Student: The target is a putative Crp/Fnr family transcriptional regulator from Desulfococcus, possibly just one domain of it: MAVDLNLLEQLEMFEGLEHGDLEMVKALFNSIRVREGELLTRRGDPAQNFYIILSGNFMISFKDGKAFTLHEKGDVIGMSTMLEPFDYRGTTLALTDGEVLMAAGDKFNELLRGNARLSETIMRRLNDVIAQRRPFFNDEGASSDADSIAPEV

The starting minibinder is: SEEDEEDRRELLIAIENPFAEMVARAKSPDEVRELARRANRVVSRVFGIDFEIPEEKFNIDMSQSREELAEQLRELFREALKKKGLADLLELR

Structure prediction before any mutation:
Amino acid sequence: MAVDLNLLEQLEMFEGLEHGDLEMVKALFNSIRVREGELLTRRGDPAQNFYIILSGNFMISFKDGKAFTLHEKGDVIGMSTMLEPFDYRGTTLALTDGEVLMAAGDKFNELLRGNARLSETIMRRLNDVIAQRRPFFNDEGASSDADSIAPEV
Amino acid sequence: SEEDEEDRRELLIAIENPFAEMVARAKSPDEVRELARRANRVVSRVFGIDFEIPEEKFNIDMSQSREELAEQLRELFREALKKKGLADLLELR
């Protein structure tokens, strides 16, 4: 389903981007319906898709039983598409029906590699999300490494 | 596989709290009842069991604090796990 520029502009990840940057981002994303009980990601799988929640309640479960919920419009799933080793670190379960924006991670990375200012903004915002989620990762500080967020990757 | 079974166990341990959080955000008794029904469907489908939180055991009084309503869900969820012989999962939390 085609994605509206006004919708993208309202999401924290893309807030304040110039029109040309928003158009490039719009081209990457599709709107996808999700049904209760569906798995969006599975821990250990190659991270192929990046998602942004539009509606619904989701749970991400990590190794050792750590988990948190995502239920706010604009919450992101699949940051592992941007982070070495590019494998999902959590299993994401839809607890309700919902809707998400989905982009192929390799296409998103390609866009960012070609657009340094956009990349700096997006990666900074992803780093903020990672920092908020750090308490739920395993006890060995898996995301404290600066290399895990480098734009070149 | 053994990895898949371990992943499912981790999900089952974790899933109680998100539903309790949704109950804490509910705005009406009908919404709380629907969340209980949803928990039954999701847990039963994802884990292949006949999981049931009986609605009639919910004491839904919207003048209660959100924590009180959420704790009722947690208690009923735990009872439902025990009825299915899954009480050992409660010790992993």

Tutor: Every structure here, and every gain, loss or tie, is a computed estimate rather than a measurement.

Student: In the binder's first helix, F19 rests on target L95, and M22 on target N57 and L95. Would F19I/M22H change binding?

Tutor: Yes, it is predicted to be far weaker. No reliable pose emerges, so I can only infer that a smaller side chain and a more polar one cover the greasy L95 poorly.

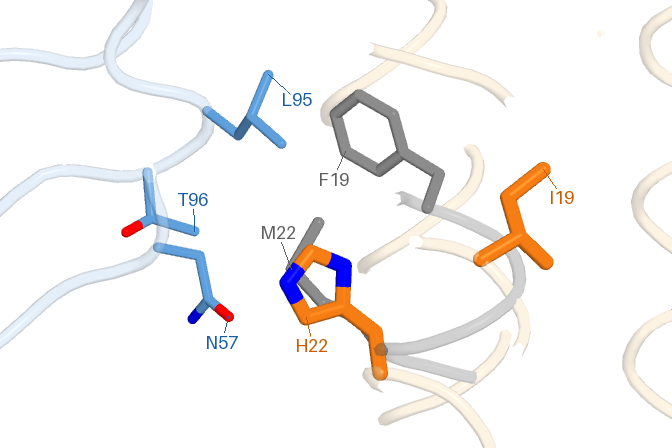
F19I/M22H laid onto the earlier pose near target N57, L95 and T96, with old side chains gray, new ones orange and target residues blue. Each close-up shows one of several predicted models, with close polar atoms joined by dashes; some don't hold up in repeat predictions, and the text doesn't count them.

Student: Binder E10 forms a salt bridge with target R43, and R45, in the second helix, hydrogen-bonds to the backbone of target E36. Should E10Q/R45Y go into affinity maturation?

Tutor: Optional; predicted binding is about the same. Q10 lies against target G65 and Y45 against G37, perhaps offsetting the lost polar contacts.

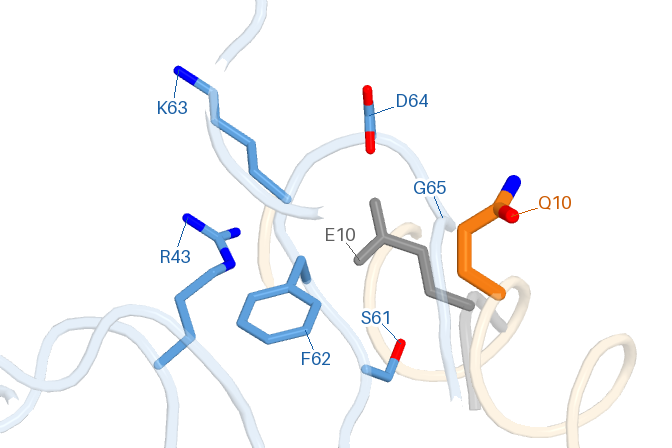
E10Q beside target R43, K63, D64 and G65.

Student: Binder L11 sits on target M59, while R25 hydrogen-bonds to target N57 and H71. How do you rate L11V/R25K?

Tutor: Harmful, most likely. V11 only grazes the target, K25 finds no steady partner, and binder M22 loses its contacts. Shorter reach at either position could be responsible.

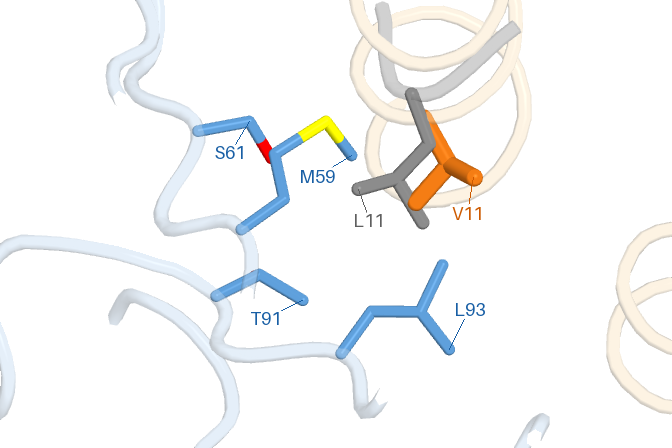
L11V near target M59, S61, T91 and L93.

Student: Binder P18 touches target M59, T69 and L95, and R45 bonds to the target's E36 backbone. Your call on P18Q/R45K: keep, cut or indifferent?

Tutor: Keep; predicted binding improves, making this variant the reference. Q18 stays on target M59 and T69, while K45 retains the backbone bond and adds target G37. Removing proline may relax the helix, though neither substitution is isolated.

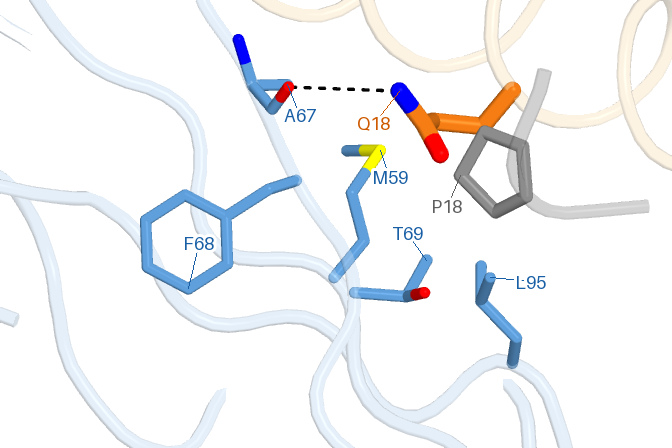
P18Q among target M59, A67, T69 and L95.

Student: Binder A14 lies against target M59, and F19 now just brushes target L95. Would A14L/F19L bind any differently?

Tutor: Yes, far more weakly in the prediction, with no dependable pose. I suspect leucine is too bulky for the space alanine occupies, but F19L could contribute.

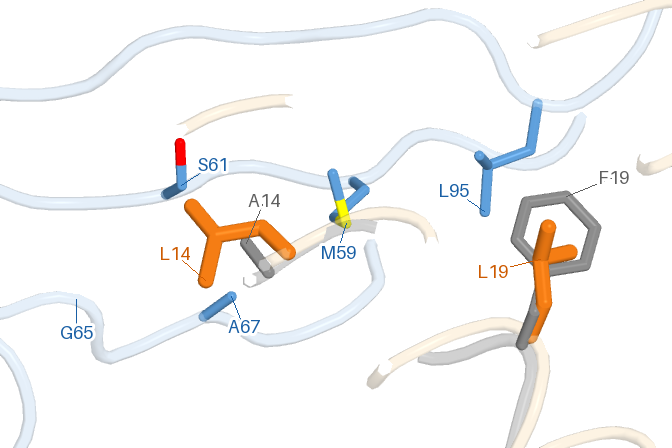
A14L/F19L with target M59, S61, G65, A67 and L95.

Student: Binder I15 contacts target L93, and M22 skims target L95. Is I15A/M22L worth taking forward?

Tutor: No; it seems to undermine binding. A15 touches target M59 instead, and L22 still hardly reaches L95. Alanine probably leaves a hydrophobic patch underfilled.

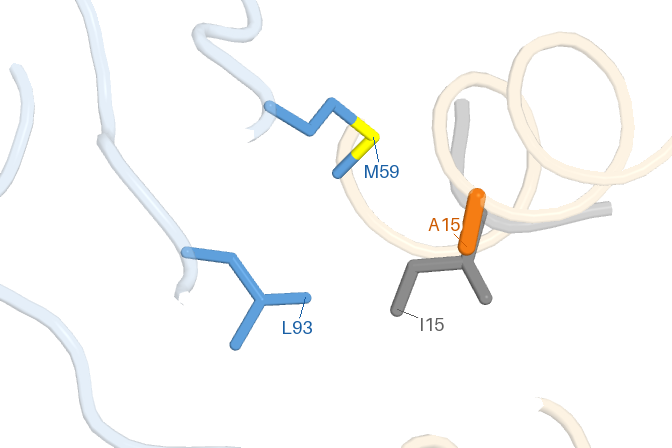
I15A near target M59 and L93.

Student: Binder L11 now rests on target T91, with F19 at the edge of target L95. Rate L11I/F19L.

Tutor: Probably harmful. I11 keeps T91, but L19 has no steady contact, and binder R38 loses its salt bridge to target E36. Branching near the backbone at position 11 may shift the fit.

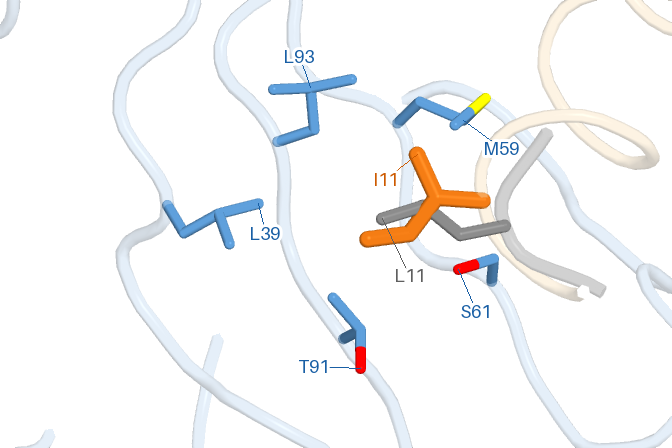
L11I among target L39, M59, T91 and L93.

Student: Binder D7 and E10 both form salt bridges with target R43, and E10 also meets target K63 and D64. Keep or cut D7T/E10R?

Tutor: Cut; modelled binding worsens. T7 hydrogen-bonds to R43 and R10 to the K63 and D64 backbone, but both salt bridges vanish. Trading two acids for a neutral and a positive residue probably suits this basic patch poorly.

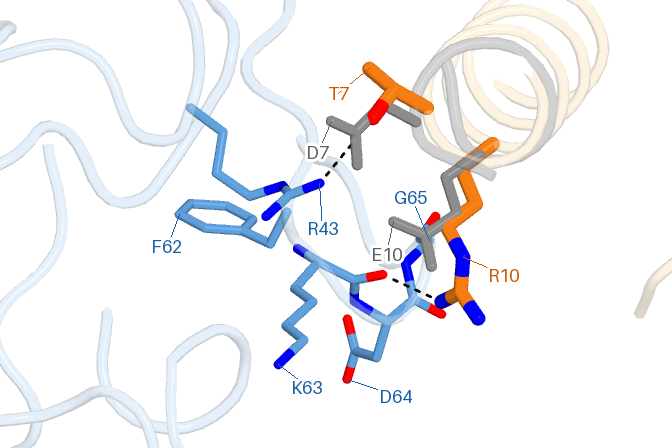
D7T/E10R beside target R43, K63, D64 and G65.

Student: With binder D7 paired to target R43 and M22 scarcely on target L95, would D7Q/M22F alter binding?

Tutor: Yes, it is predicted to be stronger, and this becomes the reference. Q7 lies along R43 and bonds to its backbone, while F22 settles onto L95. The ring plausibly buries more hydrophobic surface, although the credit may be shared.

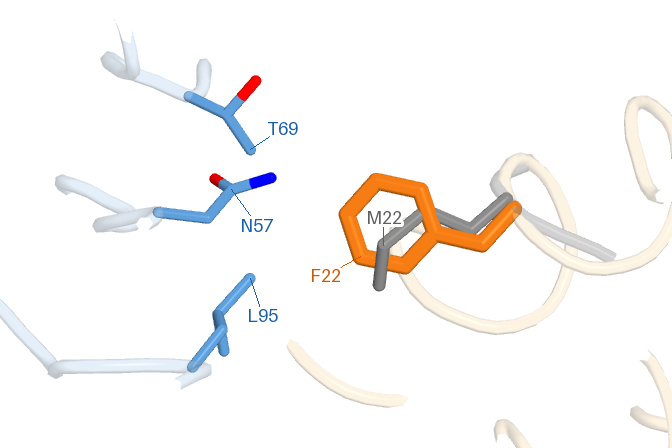
M22F near target N57, T69 and L95.

Student: Binder F22 covers target L95, and R41 forms a salt bridge with target E36. Should F22H/R41Q go into maturation?

Tutor: No; it seems to undermine binding severely. H22 leaves L95 and only grazes target T69, while Q41 touches E36 without the charge pairing. Both variants with histidine at 22 fare very poorly, suggesting a nonpolar preference, though each carries another substitution.

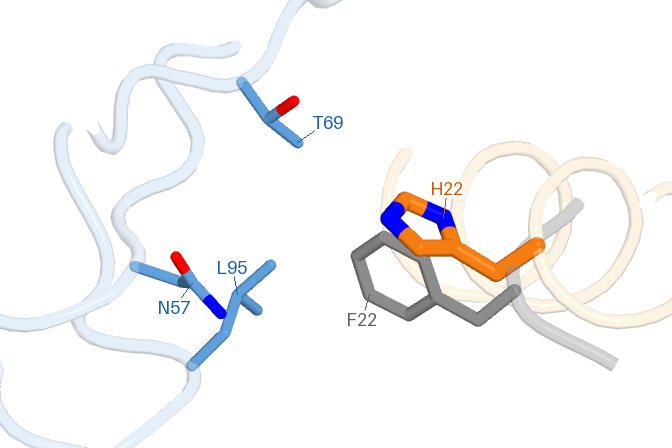
F22H near target N57, T69 and L95.

Student: Binder A36, in the second helix, and R66, in the third, have no steady target contact. How does A36V/R66P rate?

Tutor: Neutral, most likely, so the reference stands. Neither new residue engages the target, which probably explains the tolerance.

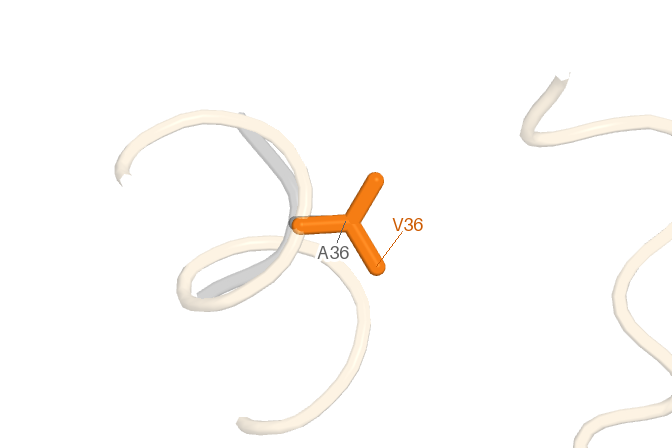
A36V, with no target residue close enough to draw.

Student: Binder Q7 holds target R43, and V42 sits on target L93. What is your call on Q7E/V42I?

Tutor: Indifferent; predicted binding is flat. I42 spreads onto target E36 and L95, but E7 only brushes target R42 and R43, and a few second-helix contacts drop away. Gains and losses may cancel.

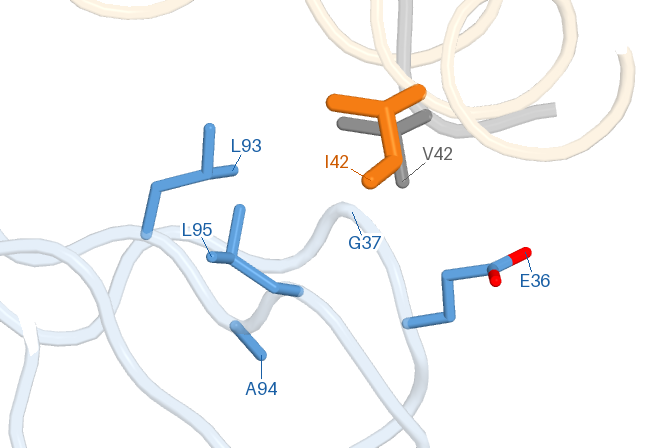
V42I among target E36, G37, L93 and L95.

Student: Binder F19 touches target L95, while R38 pairs with target E36 and rests on T96. Would F19L/R38W make a difference?

Tutor: Essentially none is predicted. L19 lets go of L95, but W38 lies against it and bonds to its backbone. Tryptophan may compensate, or F19 may matter little once F22 is present.

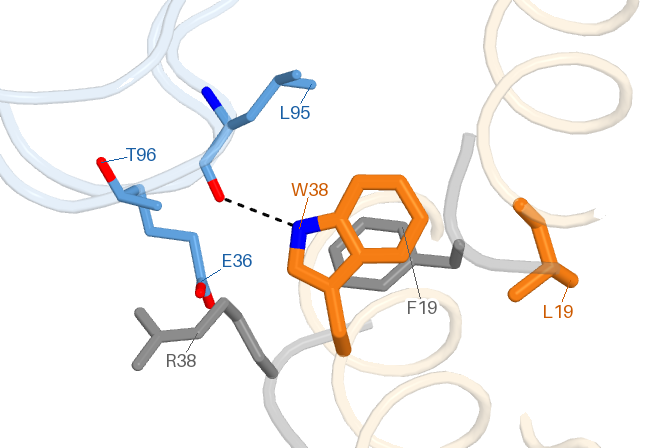
F19L/R38W beside target E36, L95 and T96.

Student: Binder L11 contacts target T91, and V42 contacts target L93. Should L11I/V42P go forward?

Tutor: No; it appears to damage binding badly. Both contacts survive, but binder R38 loses its salt bridge to target E36, K45 its backbone bond there, and V46 its contact with target G37. Proline probably distorts the second helix, though L11I also appears in an earlier weakened variant.

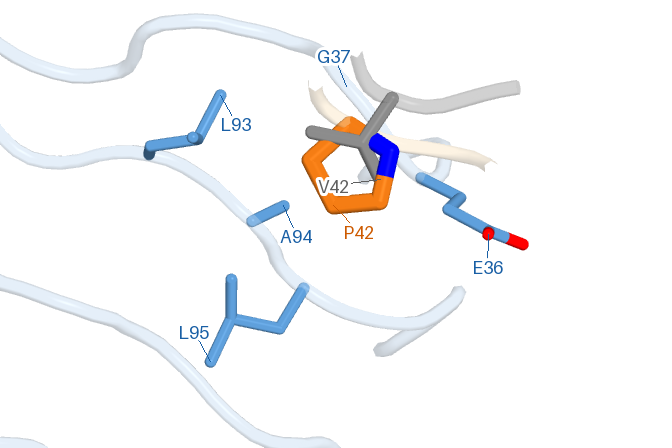
V42P among target E36, G37, L93 and L95.

Student: Binder Q18 lies on target M59 and T69, while A24 has no steady partner. Rate Q18E/A24G.

Tutor: Likely neutral. E18 keeps M59, adds target A67 and hydrogen-bonds to T69, while G24 stays out of contact. Glutamate has glutamine's reach, which may matter more than charge here.

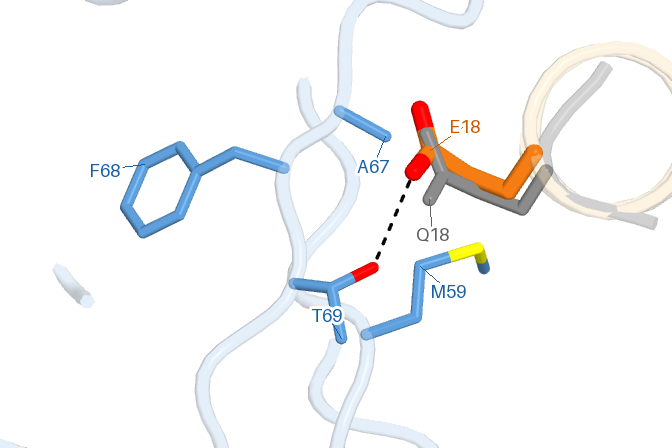
Q18E with target M59, A67, F68 and T69.

Student: Binder I15 rests on target L93, and Q18 spans target M59 and T69. Keep or cut I15V/Q18N?

Tutor: Cut; computed binding worsens. Both shorter side chains touch M59, but V15 gives up L93 and N18 gives up T69. Lost reach is the likely cause, echoing the variant with I15A.

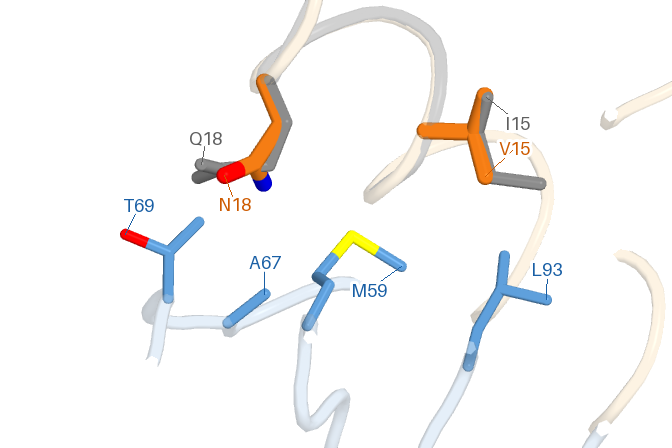
I15V/Q18N near target M59, A67, T69 and L93.

Student: Which design comes out best?

Tutor: The one carrying D7Q/P18Q/M22F/R45K, which has a confidently modelled interface and is predicted to bind better than the start: SEEDEEQRRELLIAIENQFAEFVARAKSPDEVRELARRANRVVSKVFGIDFEIPEEKFNIDMSQSREELAEQLRELFREALKKKGLADLLELR

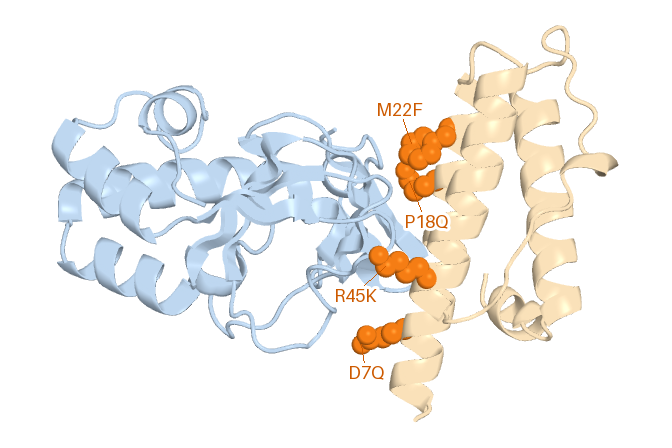
The final complex, with the target pale blue, the binder pale orange and side chains that differ from the start as orange spheres.

Student: So what does this target want from a binder?

Tutor: The predictions favor nonpolar coverage of target M59, L93 and L95. On the binder, that means a small A14, full-length L11 and I15, phenylalanine at 22, valine or isoleucine at 42, and V46. Position 18 suits glutamine or glutamate, long enough to reach target T69.

Around that patch, they favor binder Q7 and E10 against target R43, and R38, R41 and K45 near target E36, although individual salt bridges seem replaceable.

They disfavor histidine at binder position 22, bulk at 14, proline at 42, valine or isoleucine at 11, shorter side chains at 15 and 18, and arginine at 10 alongside threonine at 7. Because the substitutions come in pairs, each single-position preference remains an inference.